Student: The target is ErpA, an iron-sulfur cluster insertion protein from Alphaproteobacteria. Its site spans a helix, neighbouring strands and a loop.

The target sequence is: MQLPPKVTERAFARLAEIGAGDQGQALRVAVEGGGCSGFQYDIRLDRPAEDDLVLEGGGQKVVVDSVSLPFLEGAVIDFSEELIGARFTIENPNVSSSCGCGTSFAM

The starting nanobody is: QLQLVESGGGLVQAGGSMRLSCAASGSKLSIGPGWHRQAPGKQRELVAAIIKGSTYYDDSVKGRFTISRDNTKNTVYLQMNSLKVEDTAVYYCARNSGISFDEYDYWGQGTQVTVSS

Tutor: Every structure and binding outcome here is a computational prediction, and none comes from an assay. Numbering runs sequentially along each chain, with no antibody scheme. Residues belong to the binder unless marked as the target's, and each candidate is compared with the incumbent, the best design so far.

Student: The first candidate has K52F in CDR2 and I99L in CDR3. Lys52 grazes target Glu81, while Ile99 rests against target Ile43, Leu45 and Phe88, sharing a backbone hydrogen bond with the last. Is this an improvement or a regression?

Tutor: A predicted regression. No reliable pose emerges, so the contacts cannot say which substitution is responsible.

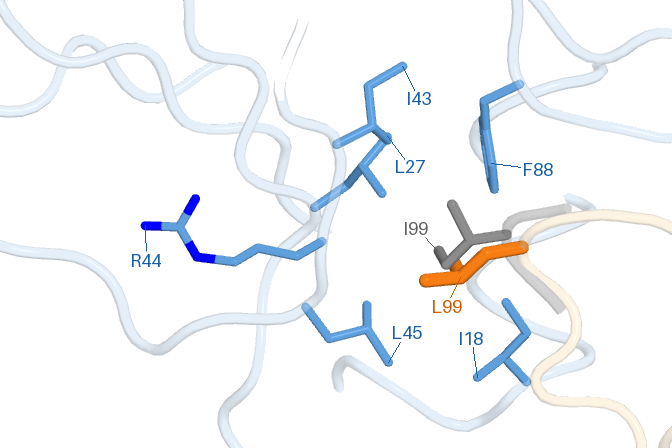
I99L is shown near target Ile43, Leu45 and Phe88, with the old side chain gray, the new one orange and target residues blue. Only one of the repeated predictions is pictured each time, with dashes for its possible hydrogen bonds; only those that persist from model to model count as bonds in the text.

Student: Ile31 in CDR1 lies against the target helix at Glu17 and Ile18. Could I31E, with I99V at the strand contact, cost the binder some grip?

Tutor: Yes, the predicted grip loosens, and the placement is uncertain. Glutamate may repel target Glu17, and the shorter valine may reach the strands less well.

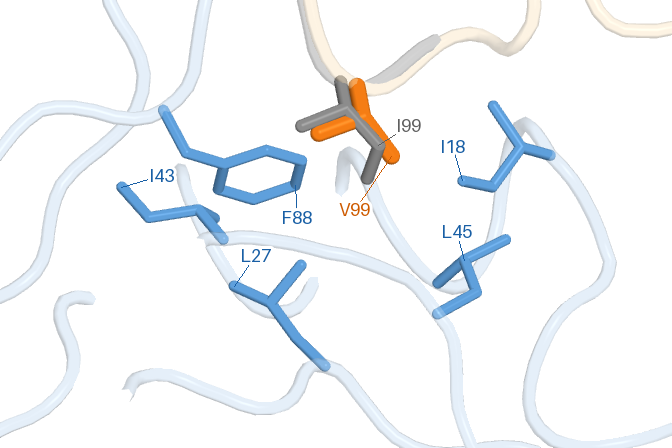
I99V is shown with target Ile43, Leu45 and Phe88.

Student: Ile51 in CDR2 brushes target Leu83 and Ile84, Gly98's backbone hydrogen-bonds to target Arg14, and Ile99 meets the strands. What do I51L, G98A and I99R mean for engagement?

Tutor: Probably weaker engagement, with no dependable pose predicted. Putting a charge among hydrophobic side chains is a plausible cost, though arginine is not tested alone.

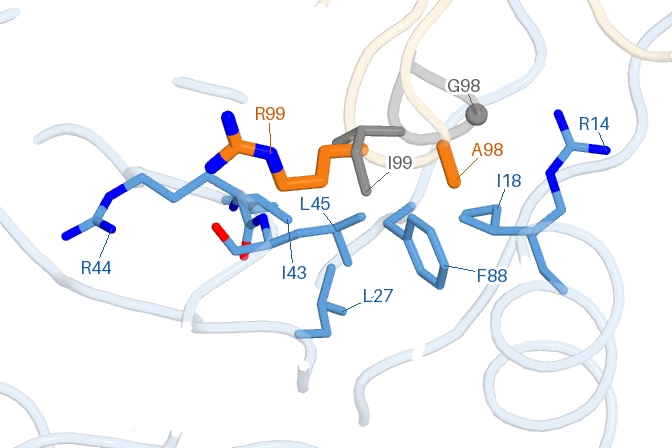
I99R and G98A are overlaid on the earlier pose, near target Arg14, Leu45 and Phe88.

Student: Ser54 in CDR2 only skims target Leu83, and Ile99 still sits on the strands. How does S54R with I99L fare?

Tutor: It fares better in the prediction and becomes the incumbent. Arg54 lies against target Leu83, while Leu99 meets target Arg44, Leu45 and Phe88 and keeps the backbone bond. Lys52 gains contact with target Glu17 and Ser100 with target Arg87, though Phe101 loses target Gly85. Arginine's long chain may add useful packing. Since I99L also appears in a losing candidate, the accompanying substitution seems to matter.

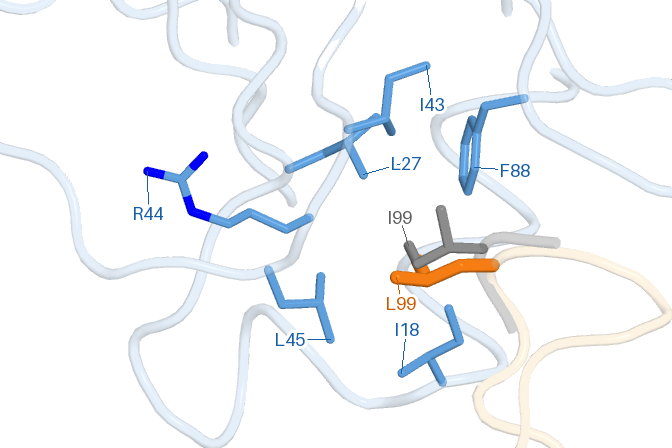
I99L is shown with target Arg44, Leu45 and Phe88.

Student: Ser97 in CDR3 hardly reaches target Ile18. Does S97A weaken binding?

Tutor: Yes, predicted binding falls sharply, leaving no credible pose. So faint a contact doesn't explain that; perhaps the hydroxyl supports the shape of CDR3.

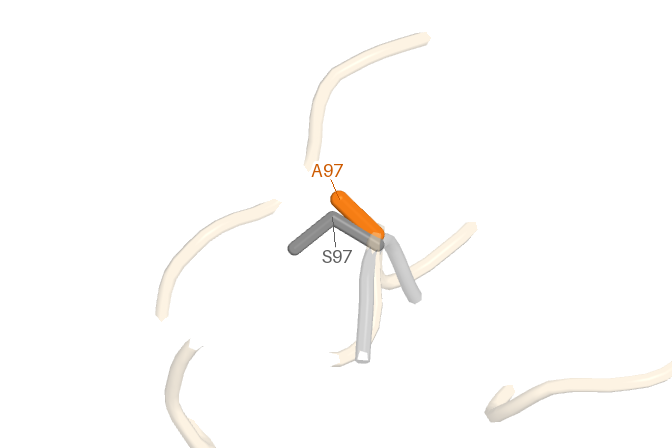
S97A is shown with no target residue close enough to draw.

Student: Ile31 now touches target Arg14 and Glu17, and Ser100 in CDR3 touches target Arg87. Is I31V with S100D an improvement or a regression?

Tutor: A computed regression. Val31 contacts target Ile18 instead, while Asp100 and Asp102 both form salt bridges with target Arg87. Those bridges may not repay the altered helix packing and the cost of stripping water from charges.

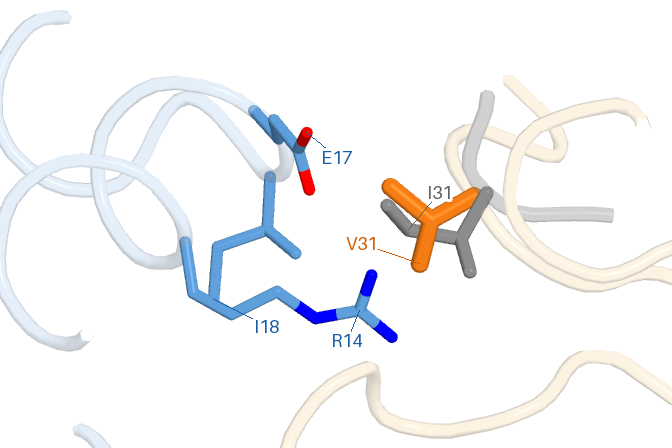
I31V is shown with target Arg14, Glu17 and Ile18.

Student: Ile51 now leans on target Leu83, and Gly98 still bonds to target Arg14. Could I51M with G98F loosen the grip?

Tutor: Yes, the modelled grip loosens greatly, with no settled pose. A ring may not fit where glycine brings the backbone close to the helix, although methionine could contribute.

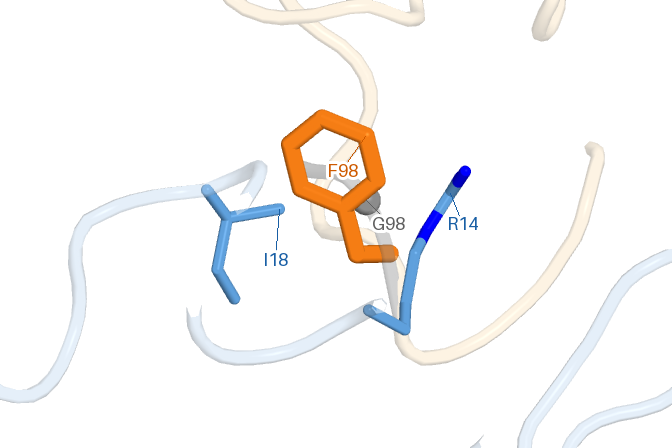
G98F is shown with target Arg14 and Ile18.

Student: Phe101 in CDR3 covers target Leu83 and Ile84 and shares a backbone hydrogen bond with target Ala86. Predict the consequence of F101G for engagement.

Tutor: Weaker engagement is expected. The backbone bond survives but the side-chain packing disappears, suggesting that the ring helps by covering this hydrophobic loop.

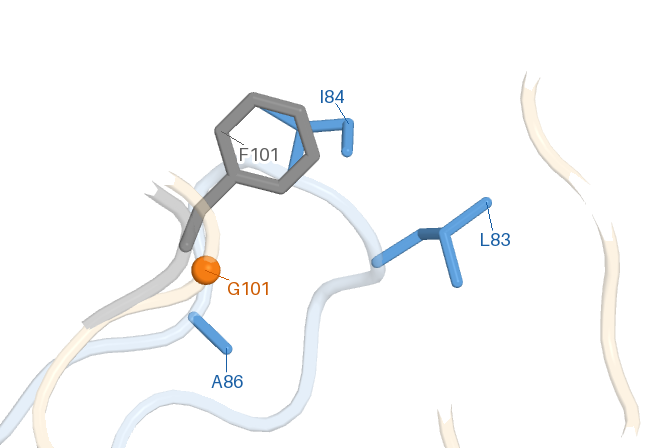
F101G is shown with target Leu83, Ile84 and Ala86.

Student: With Ile31 on the target helix, Ser100 on target Arg87 and Phe101 on the target loop, how does a candidate with I31Y, S100I and F101R fare?

Tutor: It is predicted to fare far worse and cannot be placed reliably. Added bulk at 31 or 100, or charge at 101, could each be responsible.

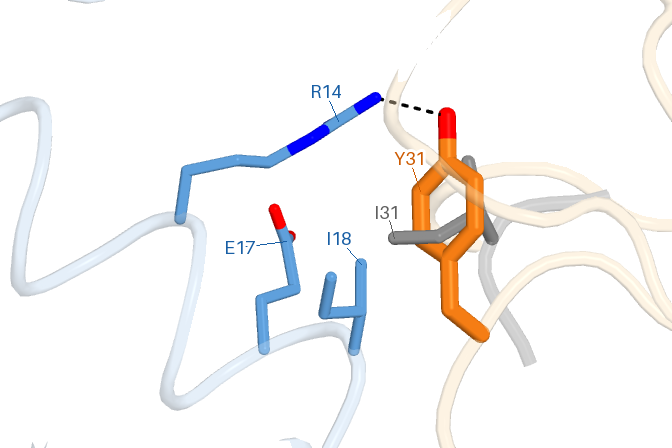
I31Y is shown with target Arg14, Glu17 and Ile18.

Student: Does F101R alone, replacing the ring on target Leu83 and Ile84, weaken binding?

Tutor: Yes, the predicted loss is large, again without a trustworthy pose. This substitution could thus account for the previous result. Arginine costs more than glycine, perhaps because it also brings charge to a hydrophobic patch.

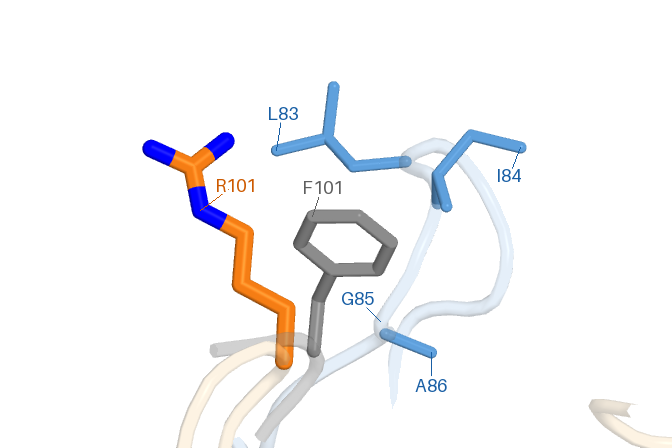
F101R is shown with target Leu83, Ile84, Gly85 and Ala86.

Student: Pro33 in CDR1 has no lasting contact with the target. Is P33V an improvement or a regression?

Tutor: A predicted improvement, and it is carried forward. Val33 makes no steady contact either, so the interface offers no explanation. Replacing proline frees the backbone and restores an amide hydrogen, which may suit the nanobody's fold.

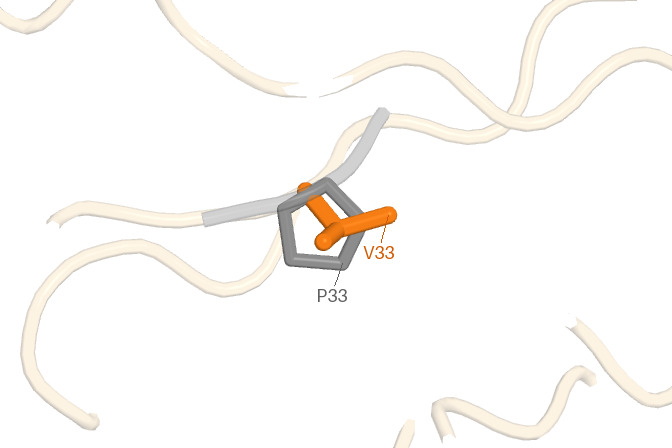
P33V is shown with no target residue near enough to draw.

Student: Lys52 forms a salt bridge with target Glu17 but sits near the positive target Arg14. Thr55 in CDR2 grazes target Leu83, and Tyr104 in CDR3 has no steady contact. Could K52S, T55V and Y104W cost some grip?

Tutor: No, the predicted grip tightens, and all three enter the incumbent. Ser52 hydrogen-bonds to target Glu17, Val55 and Trp104 remain peripheral, and Ile51 loses its packing against target Leu83. Serine may relieve repulsion while keeping a polar partner, but its share is not isolated.

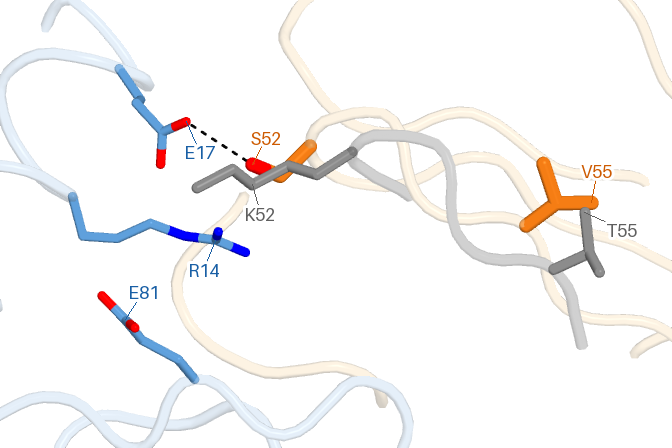
K52S and T55V are shown with target Arg14, Glu17 and Glu81.

Student: Arg54 now bonds to the backbone of target Glu81 and rests on target Leu83, which Val55 skims. Leu99 meets target Arg44, Leu45 and Phe88. What do R54N, V55Y and L99W do to engagement?

Tutor: Much weaker engagement is predicted, with no clear pose. Tryptophan may be too large for the space by the strands, and asparagine too short to replace arginine.

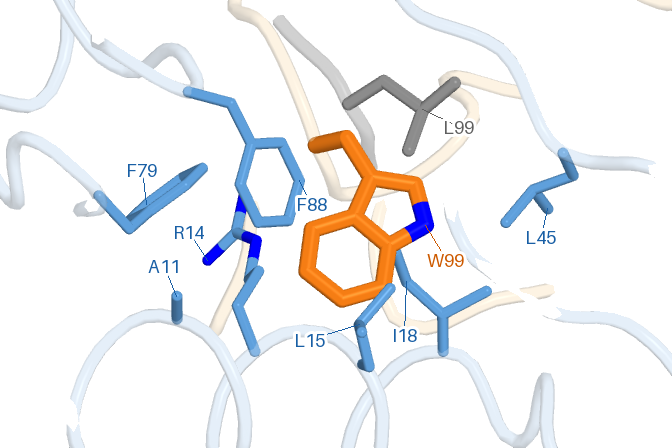
L99W is overlaid on the earlier pose, near target Arg14, Ile18, Leu45, Phe79 and Phe88.

Student: Arg54 and Phe101 both contact the target loop, and Leu99 the strands. How does the combination of R54A, L99I and F101L fare?

Tutor: Far worse, by prediction, and its placement is unresolved. Isoleucine at 99 is compatible with the starting pose, so trimming both loop contacts is a likelier cause, though unproven.

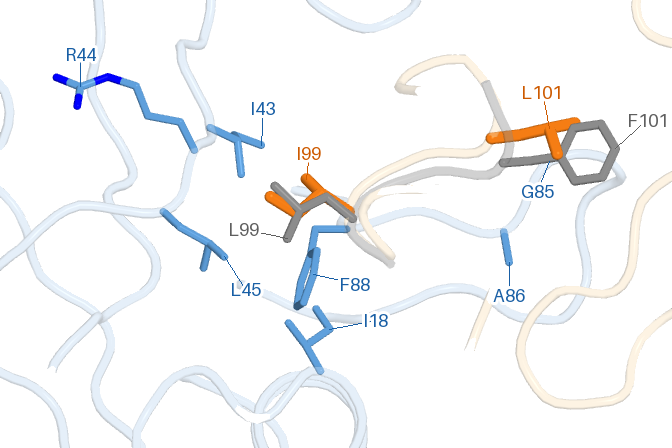
L99I and F101L are shown with target Leu45, Gly85, Ala86 and Phe88.

Student: Ser52 bonds to target Glu17, and Ser97 brushes target Ile18. Does S52H with S97I weaken binding?

Tutor: Yes, computed binding drops steeply, with no convincing pose. Histidine may disrupt the hydrogen bond, and the result also fits the earlier suggestion that Ser97's hydroxyl matters.

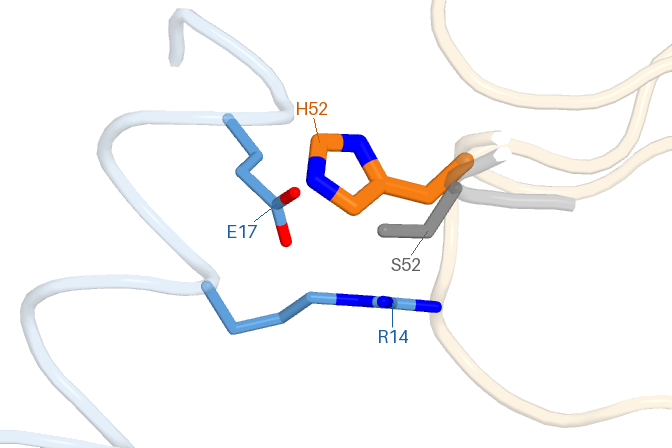
S52H is overlaid on the earlier pose, beside target Arg14 and Glu17.

Student: Ile51 now makes only glancing contact with target Arg14. Is I51V an improvement or a regression?

Tutor: Neither; it is predicted to perform on par, and the incumbent keeps Ile51. Valine makes the same faint contact, so the extra carbon seems to matter little.

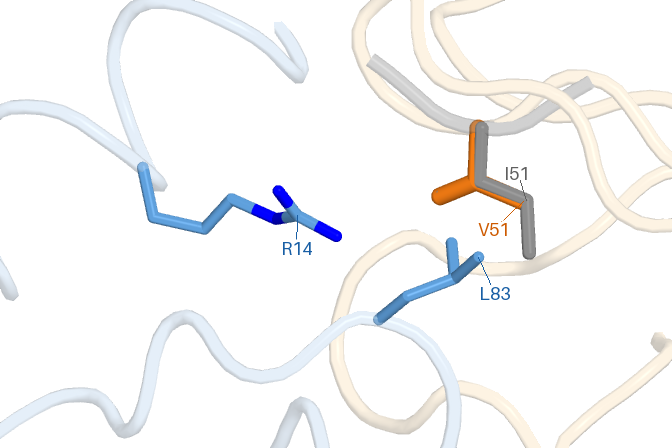
I51V is shown with target Arg14 and Leu83.

Student: Phe101 still covers target Leu83 and Ile84. Could F101E cost some grip?

Tutor: Yes, the predicted grip loosens greatly. Glu101 keeps the backbone pairing and hydrogen-bonds to the backbone of target Gly85 and Ala86, while Asp102 gains a salt bridge with target Arg87. However, the ring's packing is gone, and Tyr56 loses target Ile84. The polar gains apparently cannot replace hydrophobic cover.

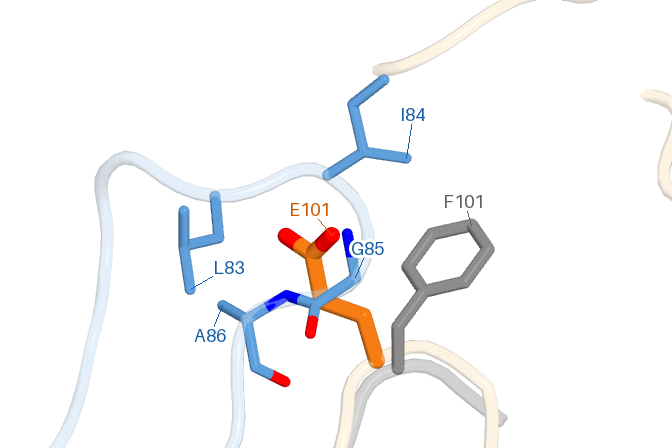
F101E is shown with target Leu83, Ile84, Gly85 and Ala86.

Student: Ser52 and Gly98 hydrogen-bond to target Glu17 and Arg14, respectively. Predict the consequence of S52K with G98D.

Tutor: Much weaker engagement is expected, and no firm pose appears. Lysine may restore repulsion with target Arg14. Aspartate might attract that arginine, but there may be no room for a side chain at 98.

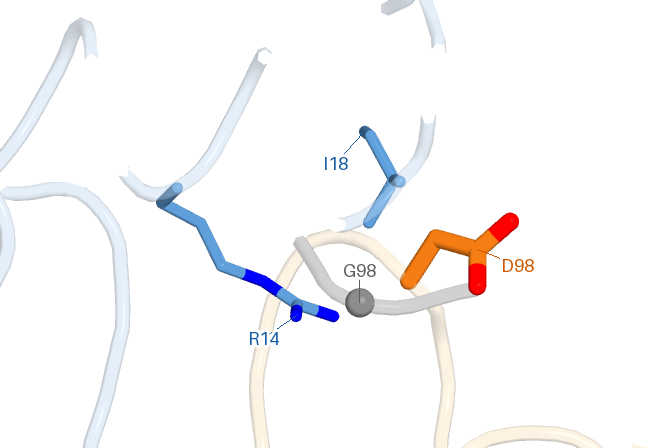
G98D is shown with target Arg14 and Ile18.

Student: Val55 skims target Leu83, Tyr56 in CDR2 lies over target Leu83 and Ile84, and Leu99 sits on the strands. How do V55L, Y56G and L99G fare together?

Tutor: They are predicted to fare far worse, without a reliable pose. The glycines remove packing side chains from both loop and strand contacts and may make the backbone too flexible.

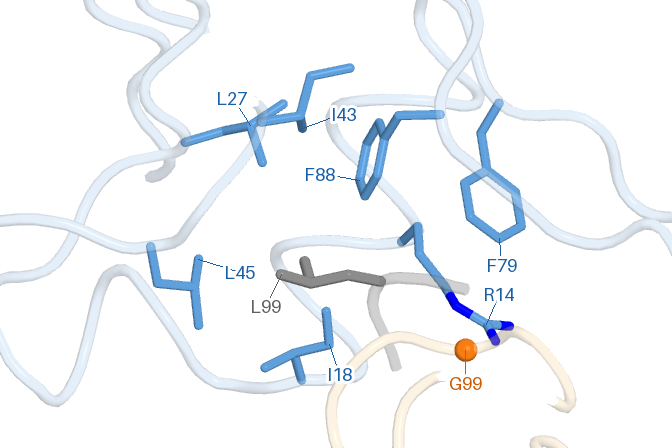
L99G is overlaid on the earlier pose, near target Ile18, Ile43, Leu45 and Phe88.

Student: Which design comes out best overall?

Tutor: The one carrying P33V, K52S, S54R, T55V, I99L and Y104W. It is predicted to bind far better than the start, with a confidently modelled interface.

Its sequence is: QLQLVESGGGLVQAGGSMRLSCAASGSKLSIGVGWHRQAPGKQRELVAAIISGRVYYDDSVKGRFTISRDNTKNTVYLQMNSLKVEDTAVYYCARNSGLSFDEWDYWGQGTQVTVSS

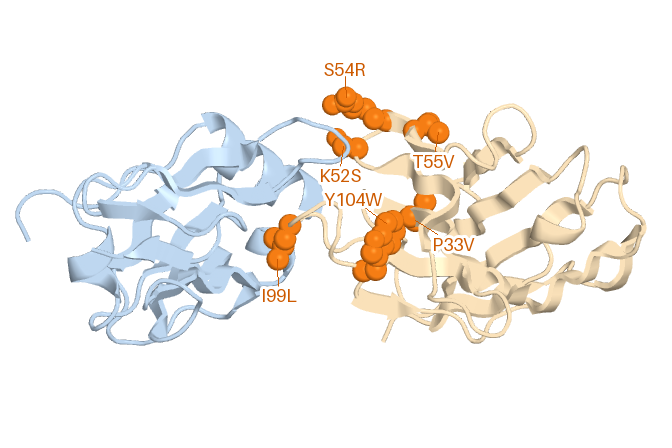
The final complex is shown with the target pale blue, the binder pale orange and side chains that differ from the start as orange spheres.

Student: What does this target want from a binder?

Tutor: The predictions favor hydrophobic packing across the site. Ile31 meets the helix at target Arg14, Glu17 and Ile18, and a medium aliphatic residue, Leu99, meets target Arg44, Leu45 and Phe88. The aromatic Tyr56 and Phe101 cover target Leu83 and Ile84, with the clearest evidence for Phe101.

Around these, they favor a small polar Ser52 for target Glu17, a long Arg54 reaching target Glu81 and Leu83, Ser100 beside target Arg87, and Gly98 offering its backbone to target Arg14. Those preferences rest on combined substitutions, whereas single substitutions support Ser97 and Val33 despite their scant contact.

They argue against charge at 101 and, less directly, against side chains at 98 or charge and large size changes at 99. Avoid trading hydrophobic packing for extra salt bridges or hydrogen bonds, an exchange the predictions do not reward here.